# Reading an antibody interface on a MIP18 family-like domain

A phenylalanine projects from a loop of our target, a MIP18 family-like domain-containing protein from Chloroflexota. Beside it lie a glutamate, an isoleucine and a glycine, offering charge, nonpolar surface and accessible backbone within one short stretch.

Target sequence: MQSEVEKIRTALREVIDFEIGLDVVALGLIRNVEVTDDAVTITMILTSPMCPMASFMVQQVQEQASGTTDKSINVVLGREMWKPDMMEQEARDALGI

Starting antibody Fv, heavy and light variable domains: VH: QVQLVQSGAEVKKPGASVKVSCKASGYNANAAPIHWVRQAPGQGLEWVGWILMALGITFYAQKFRGRVTMTRDTSISTAYMELSRLRSDDTAVYYCARLPLLSYFQPVKDLPWGRGTLVTVSS VL: QAVLTQPPSVSGAPGQRVTISCTGSSSNIGAGYYVHWYQQLPGTAPKLLIYENSNRPSGVPDRFSGSKSGTSASLAITGLQAEDEADYYCQSSDFSEPQHVFGGGTQLTVL

Folding the sequences together gives this model.
């Protein structure tokens, strides 16, 4: 049985970085999904400190997560610097890194 | 280090289809998206779409959706672009290329363009 | 029509400085997307000249420089030489119809 966290992460795989062609979960951009009785808080990061898609990607994450639950959704940007080793292994293999 | 070698020129009639190939050679030949960009005679560059070689995931410019299909064969590191229902304004040089993504993933020297494939559509 | 607007042509004498503008909008350059520049010599494929707004690949002379401000970008060429006569294209990404976009191109003539 899929947990509420895993249901949310599965839905977030619909958010694609069109320049890379990989979803935000595969890229390791979803750092934490915290579920309380009232709310879901999603901590995400970006592949680059100068990411031009930041607001668009936050909006897409918000929209996809909202489709899984009636709880309020709070998407926050984390402070971690993204590194390629945060990617899923299959995604790294597809890019040859 | 990476080279892109394209198939030869094609002459087609309106309504036909054309399939252009782009073979990547060198280390990490399947590693990055292959972009397709066309240039009509005397005109500018127009992005057609890309394919992620390893997974076969594609993204097409809106103008070409429904007429373009991009595929690949990773065993020979070759990407293909097929354009159907050709018309005279599809006459162009079709380039395959690697375009900048995240610079620390790809050394800049590995962002080559193919020489281009002239596709002429005439009656 | 090109999403990114460039002047159709520019000209300069040998040794002079020229600039080529690339004007976008809030959905592309103004959203923070990088701008890349390509040089296309007659009869050849485009060659990457500037990437990520201002970086030069190895082998590109430092007389080529790029910058970005607001919704626009600029390519500057100093010490203009006859071999700089070429077409120049800017390139970025656009989120309103998610896709890569090129400028309409600028023909540089060296007089």
């Amino acid at each position: 049985m899929q947990s509420e966290v895993e249901k949310i992460r599965t839905a977030l795989r619909e958010v694609i970085d069109f320049e890379i062609g990989l979803d935000v979960v595969a890229l390791g951009l979803i750092r934490n999904v915290e579920v309380t009785d009232d709310a879901v808080t999603i901590t995400m990061i970006l592949t680059s400190p100068m990411c031009p898609m930041a607001s668009f990607m936050v909006q897409q994450v918000q929209e996809q997560a909202s489709g899984t639950t009636d709880k309020s959704i709070n998407v926050v940007l984390g402070r971690e610097m993204w590194k390629p080793d945060m990617m899923e292994q299959e995604a790294r293999d597809a890019l040859g890194i | 280090q990476v080279q892109l070698v394209q198939s030869g020129a094609e002459v087609k009639k309106p309504g036909a289809s054309v399939k252009v190939s782009c073979k990547a050679s060198g280390y990490n030949a399947n590693a990055a998206p292959i972009h397709w960009v066309r240039q009509a005679p005397g005109q500018g560059l127009e992005w057609v779409g890309w394919i992620l070689m390893a997974l076969g995931i594609t993204f097409y410019a809106q103008k070409f959706r429904g007429r373009v299909t991009m595929t690949r064969d990773t065993s020979i590191s070759t990407a293909y672009m097929e354009l159907s229902r050709l018309r005279s304004d599809d006459t162009a040089v079709y380039y395959c290329a690697r375009l900048p993504l995240l610079s620390y993933f790809q050394p800049v020297k590995d962002l080559p363009w193919g020489r281009g494939t002239l596709v002429t559509v005439s009656s | 029509q090109a999403v990114l607007t460039q002047p159709p042509s520019v000209s300069g004498a040998p040794g002079q400085r020229v600039t080529i503008s690339c004007t976008g909008s809030s959905s592309n350059i103004g959203a923070g997307y990088y701008v890349h520049w390509y040089q296309q010599l007659p009869g050849t494929a485009p060659k990457l000249l500037i990437y990520e707004n201002s970086n030069r690949p190895s082998g590109v002379p430092d007389r080529f420089s790029g910058s970005k401000s607001g919704t626009s970008a600029s390519l500057a060429i100093t010490g203009l030489q006859a071999e700089d006569e070429a077409d120049y294209y800017c390139q970025s990404s656009d989120f309103s119809e998610p896709q890569h976009v090129f400028g309409g191109g600028t023909q540089l003539t060296v007089l």

Numbering runs sequentially along each chain shown. The structures and binding effects described here are computed, and none comes from an experiment.

In the starting model, both antibody chains meet the target loop from F18 to G21. The heavy chain also reaches target W82, A94 and their neighbors, while the light chain touches target P52 and M53. Each round modifies the best design so far and is judged against it.

## Round 1: Heavy-chain Y104E

What happens when heavy-chain Y104E puts an acid in place of a CDR-H3 ring?

Prediction: Computed binding goes down, so the tyrosine stays. Its ring rests against target W82 and P84, whereas the glutamate cannot be placed with confidence. A charged group is probably a poor partner for those largely nonpolar rings.

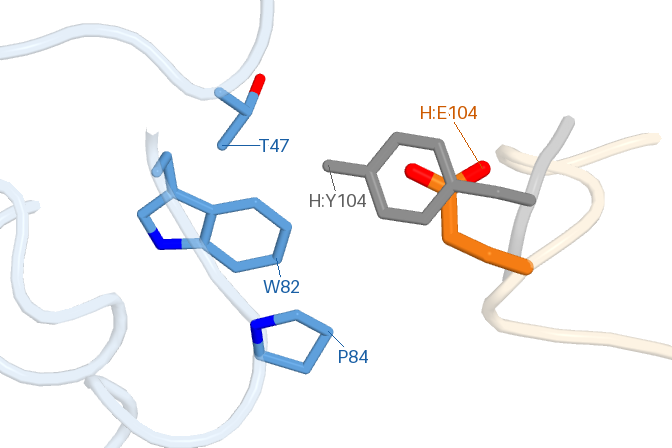
Heavy-chain Y104E, with the old side chain gray, the new one orange, and target T47, W82 and P84 blue. These views use one predicted model apiece and draw its polar contacts as dashes; only those that persist from model to model count as bonds in the text.

## Round 2: Heavy-chain I57R + light-chain Y33F

How does the design respond to heavy-chain I57R + light-chain Y33F, which add a charge to CDR-H2 and remove a hydroxyl from CDR-L1?

Prediction: The modelled interface improves greatly, and both substitutions are carried forward. Where isoleucine only grazed target G21, arginine hydrogen-bonds to its backbone and lies against target I16. The phenylalanine keeps the tyrosine's contacts with target P52 and M53 and adds F18 and E19. Target E19 also gains packing from light-chain S93 and loses it from heavy-chain L101. Either substitution, or both, could explain the gain.

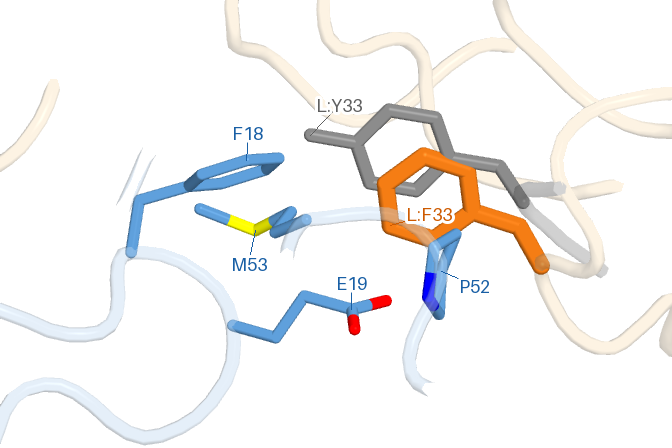
Light-chain Y33F with target F18, E19, P52 and M53.

## Round 3: Light-chain S93K

Does CDR-L3 have a use for the positive charge of light-chain S93K?

Prediction: This is a far poorer predicted binder, and serine remains. Serine touches target F18 and E19 and hydrogen-bonds to the latter. Lysine touches both and forms a salt bridge with E19, but light-chain F33 loses contact with those same two residues. The longer side chain seems to crowd its neighbor, at a cost the charge pair cannot repay.

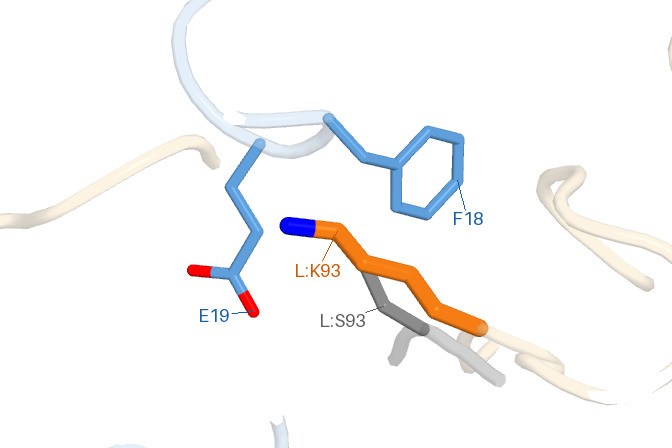
Light-chain S93K beside target F18 and E19.

## Round 4: Heavy-chain F105M

Can a flexible side chain stand in for a CDR-H3 ring, as in heavy-chain F105M?

Prediction: Computed binding is essentially unchanged, and phenylalanine is retained. The ring contacts target W82, L95 and I97; methionine keeps W82 and trades the others for I20 and M87. This hydrophobic patch apparently accepts more than one shape.

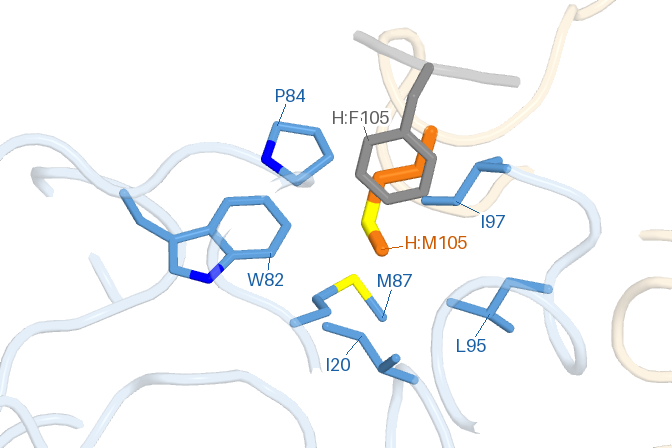
Heavy-chain F105M among target I20, W82, P84, M87, L95 and I97.

## Round 5: Heavy-chain R57S

What if heavy-chain R57S makes this CDR-H2 position small and neutral?

Prediction: The variant is predicted to bind more weakly, so arginine stays. Serine merely brushes target G21, giving up the backbone hydrogen bond there and the packing against target I16. Although serine can donate a hydrogen bond, it presumably lacks the reach.

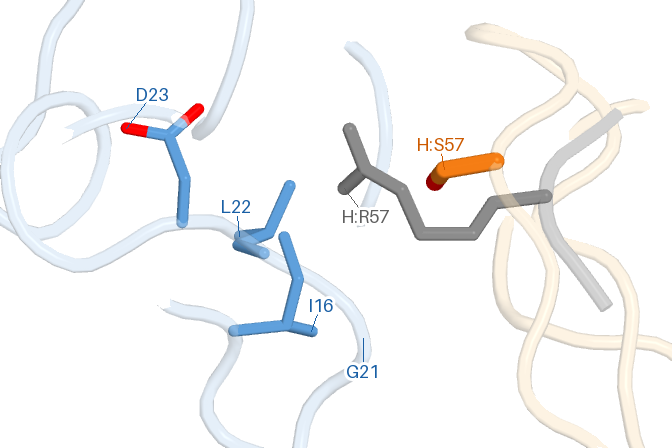
Heavy-chain R57S near target I16, G21, L22 and D23.

## Round 6: Heavy-chain A32G

How much can one methyl group matter, when heavy-chain A32G removes it from CDR-H1?

Prediction: A large predicted gain follows, and glycine joins the design. Alanine made only glancing contact with target A94 and L95. Glycine forms a backbone-to-backbone hydrogen bond with A94, in a target helix. A small adjustment of the antibody loop may allow this bond, which is the likeliest source of the gain.

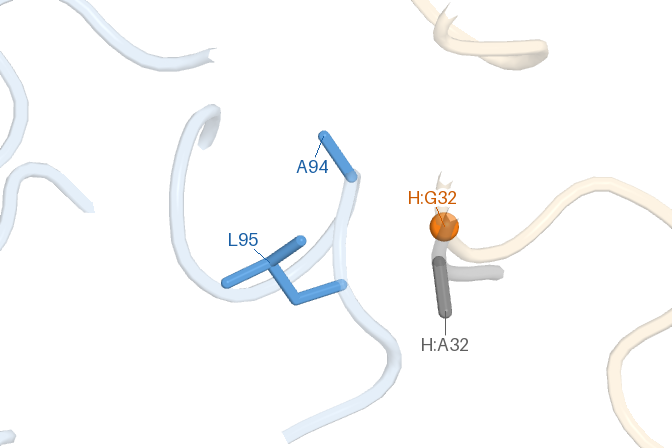
Heavy-chain A32G with target A94 and L95.

## Round 7: Heavy-chain L55Y

What does a larger, aromatic residue do in CDR-H2, with heavy-chain L55Y?

Prediction: The modelled interface is about as good as before, and leucine is kept. Tyrosine preserves leucine's contacts with target E90 and A94 and also reaches L22. There seems to be room for the ring, but an extra contact need not bring an advantage.

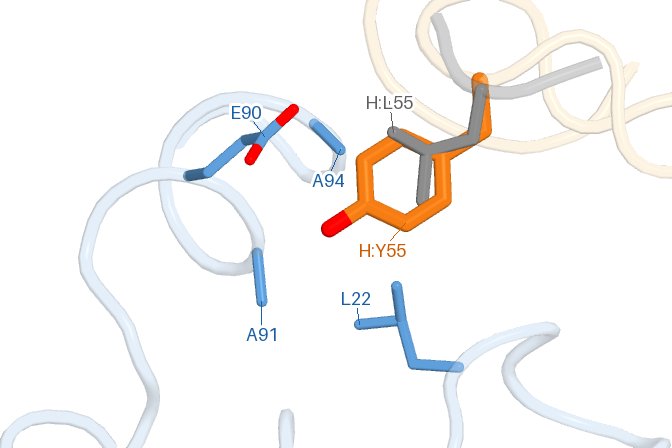
Heavy-chain L55Y alongside target L22, E90, A91 and A94.

## Round 8: Heavy-chain F59I + light-chain D94F

Suppose CDR-H2 gives up a ring and CDR-L3 acquires one: how does heavy-chain F59I + light-chain D94F fare?

Prediction: Computed binding drops sharply, and neither substitution is kept. Heavy-chain position 59 still rests on target F18, and light-chain position 94 still only skims it. Elsewhere, light-chain F95 gains target M53 and light-chain H100 gains target F18, but light-chain S93 loses its hydrogen bond to target E19. That loss may outweigh the added packing, though we cannot assign it to either substitution.

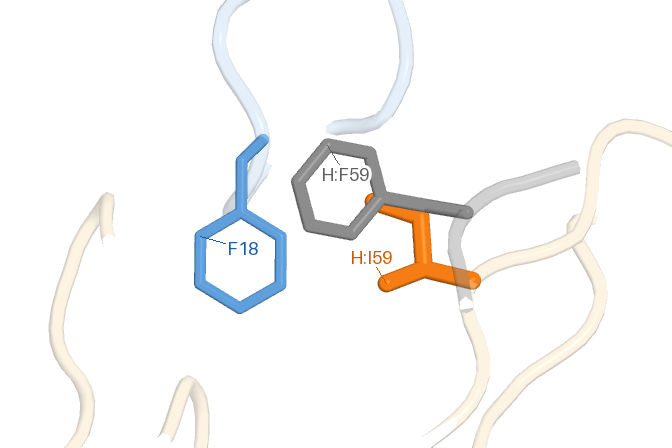
Heavy-chain F59I beside target F18.

## Round 9: Heavy-chain W50L + Y104W

What comes of heavy-chain W50L + Y104W, removing a tryptophan from CDR-H2 and placing one in CDR-H3?

Prediction: The modelled interface deteriorates badly, and the pair is set aside. Heavy-chain W50 lies against target F18 and G21 and hydrogen-bonds to the F18 backbone. Leucine has no side-chain donor and hardly reaches the loop; heavy-chain R57 also loses its backbone bond. The new tryptophan adds target P84 to the existing W82 contact, and heavy-chain L101 gains target I20. The two missing hydrogen bonds plausibly dominate, though neither substitution is tested alone.

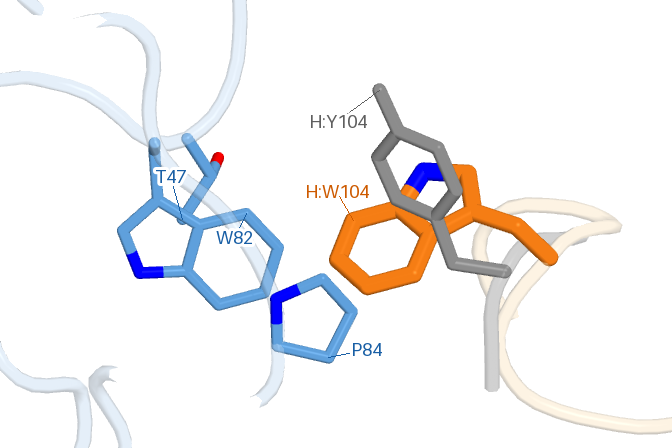
Heavy-chain Y104W with target T47, W82 and P84.

## Round 10: Heavy-chain G32R + F105A

Where does heavy-chain G32R + F105A lead, with more bulk in CDR-H1 and less in CDR-H3?

Prediction: It brings a large predicted loss and is dropped. Arginine retains the backbone bond to target A94, so that bond does not require glycine. Alanine, however, keeps none of phenylalanine's contacts with target I20, W82, L95 and I97. Uncovering that patch is a likely cause, although the arginine may carry its own cost.

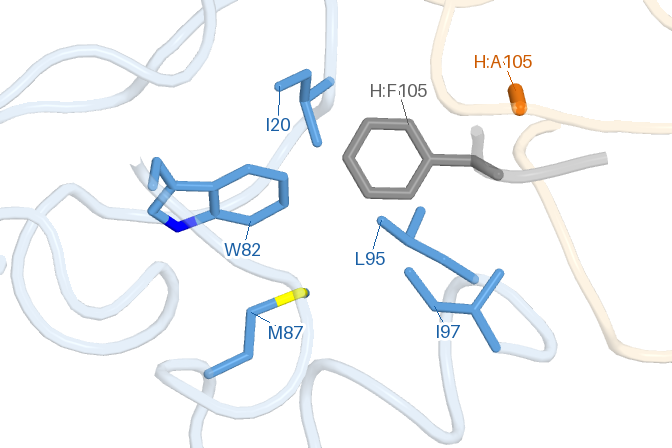
Heavy-chain F105A among target I20, W82, M87, L95 and I97.

## Round 11: Heavy-chain L55V + light-chain D94G

What is the effect of trimming CDR-H2 and CDR-L3 side chains through heavy-chain L55V + light-chain D94G?

Prediction: The result is a poorer predicted binder, which is not retained. Valine loses leucine's packing against target E90 and A94, just grazing L22 and A94. Glycine, like the aspartate before it, scarcely meets target F18, while light-chain F95 picks up target M53. Shorter reach or a looser CDR-L3 could be responsible.

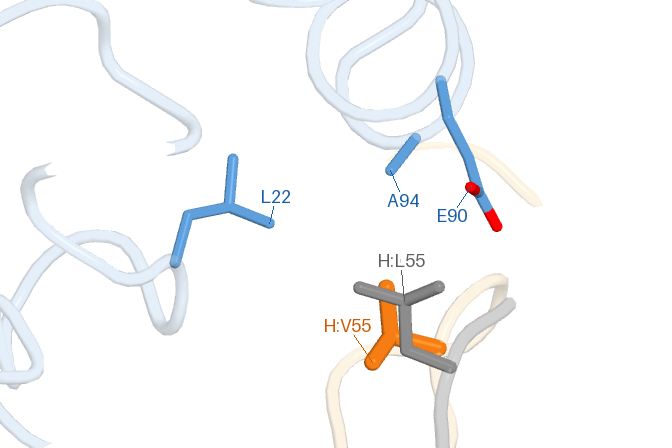
Heavy-chain L55V near target L22, E90 and A94.

## Round 12: Heavy-chain R57V + light-chain S93Y

Does the target suit heavy-chain R57V + light-chain S93Y, a branched residue in CDR-H2 and an aromatic one in CDR-L3?

Prediction: Binding is expected to be much weaker, so both are discarded. The original arginine and serine hydrogen-bond to target G21 and E19, respectively. Neither replacement has a reliable modelled position, so we can only suspect that those bonds are missed.

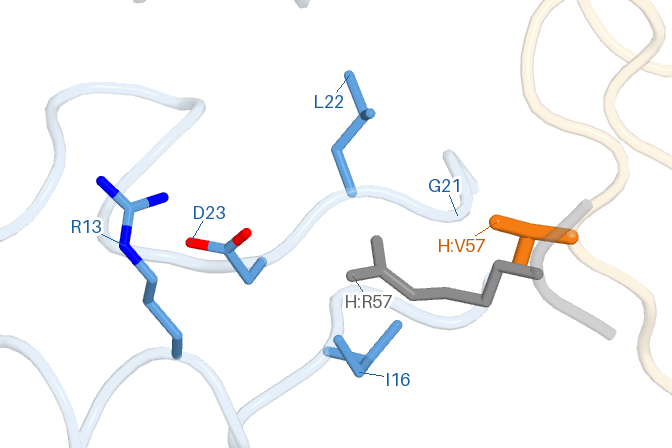
Heavy-chain R57V with target R13, I16, G21, L22 and D23.

## Round 13: Heavy-chain W50L + light-chain S93R

How does leucine in CDR-H2 combine with arginine in CDR-L3, in heavy-chain W50L + light-chain S93R?

Prediction: Computed binding falls steeply, leaving the best design so far in place. Tryptophan and serine both touch target F18, and each supplies a hydrogen bond to its loop. The placement of both new residues is uncertain, so contacts cannot explain the result, though it agrees with rounds 3 and 9.

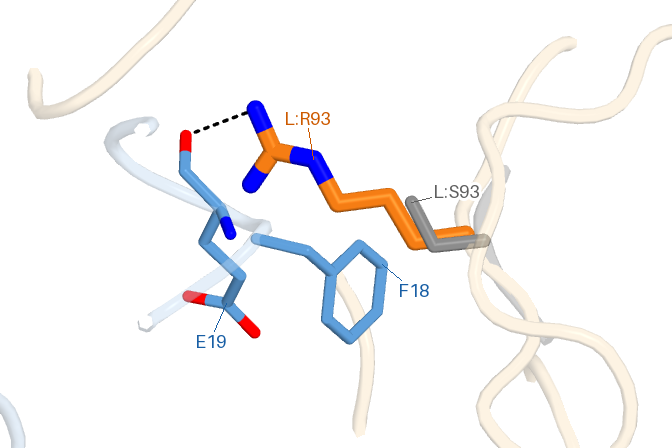
Light-chain S93R beside target F18 and E19.

## Round 14: Light-chain G32I + Q99L

What do hydrophobic side chains in CDR-L1 and CDR-L3 bring, with light-chain G32I + Q99L?

Prediction: The predicted loss is large, and neither goes forward. Isoleucine settles against target P52, which glycine hardly touched, while leucine loses glutamine's faint contact with target F18. Meanwhile, heavy-chain Y104 leaves target W82 and light-chain F33 leaves target E19. Added bulk, or the loss of glycine's backbone freedom, may shift how the antibody sits.

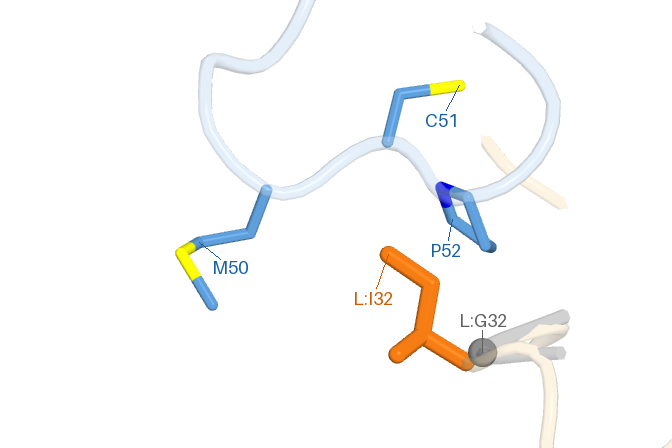
Light-chain G32I near target M50, C51 and P52.

## Round 15: Heavy-chain L52N

Does polarity matter at similar size, as with heavy-chain L52N in CDR-H2?

Prediction: The variant is predicted to bind far more weakly, and leucine stays. Leucine nestles against target L22; asparagine loses that contact and only brushes target G21 and A94. This single substitution suggests a need for nonpolar packing, since an amide is costly to shield from water without a bonding partner.

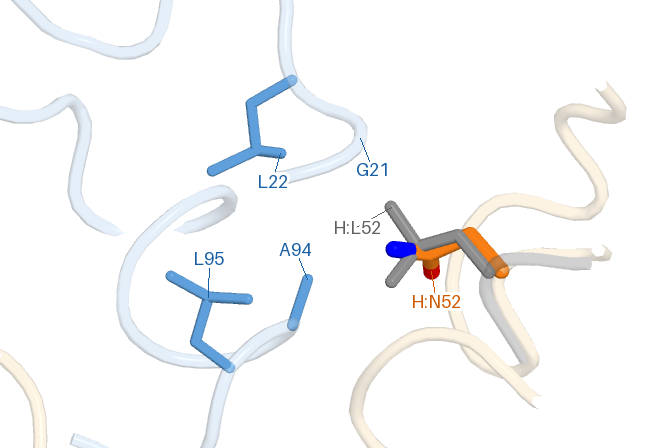
Heavy-chain L52N with target G21, L22, A94 and L95.

## Round 16: Heavy-chain R57E + light-chain D94K

What follows when heavy-chain R57E + light-chain D94K reverse charges in CDR-H2 and CDR-L3?

Prediction: The modelled interface deteriorates severely, so the original charges remain. Glutamate makes no lasting contact where arginine engaged target I16 and G21. Lysine, like aspartate, stays at the fringe of target F18. CDR-L3 contacts also shift: light-chain F95 meets target P52 and M53, and light-chain Q99 replaces P98 against target F18. Given round 5, losing arginine probably accounts for part of the decline.

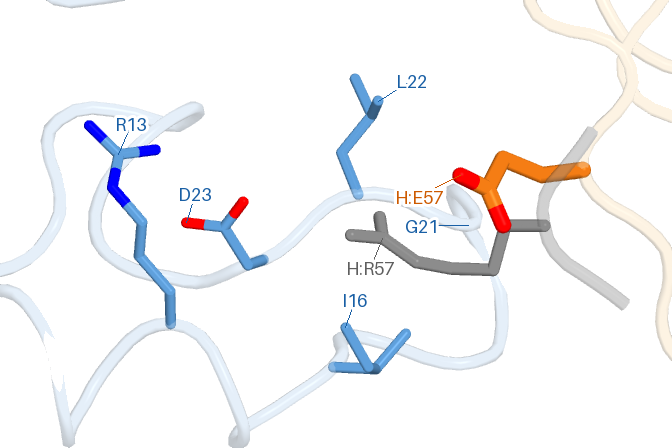
Heavy-chain R57E among target R13, I16, G21, L22 and D23.

## Round 17: Heavy-chain R57T + light-chain A31M

How do a shorter CDR-H2 residue and a longer CDR-L1 residue balance in heavy-chain R57T + light-chain A31M?

Prediction: Computed binding goes down, and the pair is left behind. Methionine turns alanine's slight touch on target P52 into packing. Threonine, though, lacks arginine's contact with target I16 and bond to G21, and heavy-chain A31 loses target L95. The added contact seemingly cannot cover those losses.

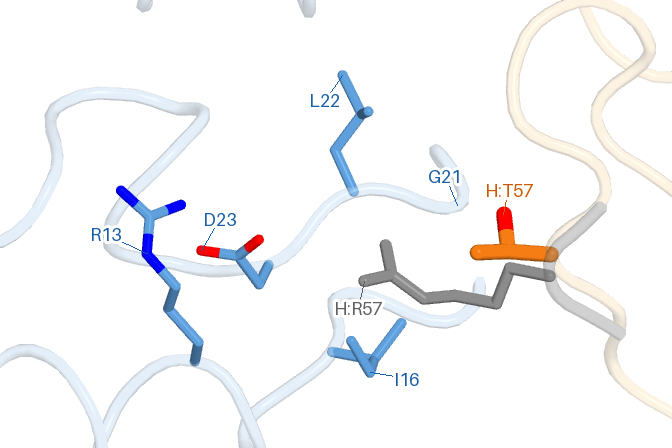
Heavy-chain R57T near target R13, I16, G21, L22 and D23.

## Round 18: Heavy-chain P33L + light-chain H100F

What should we expect from heavy-chain P33L + light-chain H100F, two hydrophobic replacements in CDR-H1 and CDR-L3?

Prediction: This design is predicted to bind more tightly, and both substitutions are adopted. Leucine packs against target I20, which proline hardly reached. Phenylalanine keeps histidine's contact with target E19 and adds F18. Heavy-chain L101 also gains target I20, while heavy-chain L55 loses target E90. Fuller enclosure of the loop probably helps, but each substitution's share is unknown.

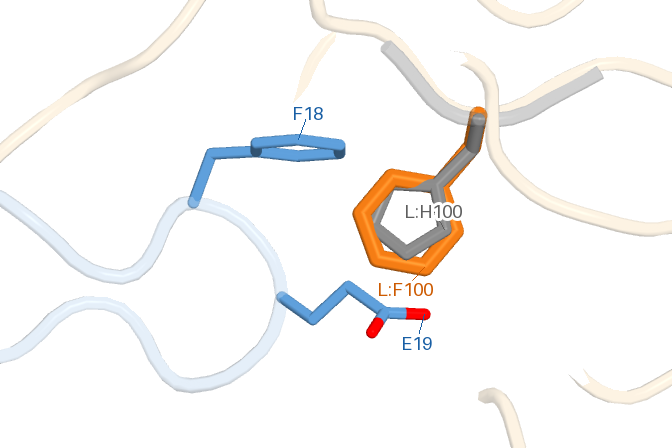
Light-chain H100F beside target F18 and E19.

## What this target wants from a binder

The best design overall combines heavy-chain A32G + P33L + I57R with light-chain Y33F + H100F, and is a far better predicted binder than the start.

Final sequence: VH: QVQLVQSGAEVKKPGASVKVSCKASGYNANAGLIHWVRQAPGQGLEWVGWILMALGRTFYAQKFRGRVTMTRDTSISTAYMELSRLRSDDTAVYYCARLPLLSYFQPVKDLPWGRGTLVTVSS VL: QAVLTQPPSVSGAPGQRVTISCTGSSSNIGAGFYVHWYQQLPGTAPKLLIYENSNRPSGVPDRFSGSKSGTSASLAITGLQAEDEADYYCQSSDFSEPQFVFGGGTQLTVL

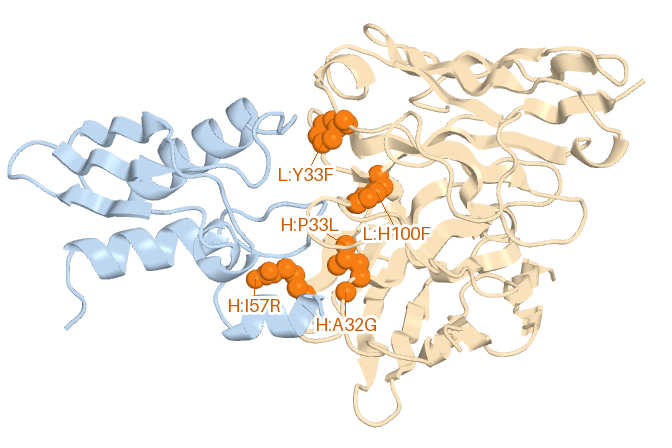
The final complex, with the target pale blue, the binder pale orange and side chains that differ from the start as orange spheres.

The predictions favor nonpolar packing around the target's F18 to L22 loop. In the confidently modelled final interface, aromatic heavy-chain W50 and F59 and light-chain F33 and F100 surround target F18. Heavy-chain L33 and L101 meet target I20, and heavy-chain L52 covers target L22. The patch around target W82 suits a sizeable hydrophobic residue at heavy-chain position 105, either phenylalanine or methionine.

They also favor well-placed hydrogen bonds. Three engage the target's backbone: heavy-chain W50 with target F18, the long heavy-chain R57 with target G21, and the main chain of heavy-chain G32 with target A94. The small light-chain S93 supplies another, to target E19.

Single substitutions argue against an acid at heavy-chain 104, a polar amide at heavy-chain 52, a short residue at heavy-chain 57 and a long cation at light-chain 93. Paired substitutions warn, less directly, against shrinking heavy-chain W50 or F105. Above all, the predictions favor additions that preserve these hydrogen bonds and the packing around the loop.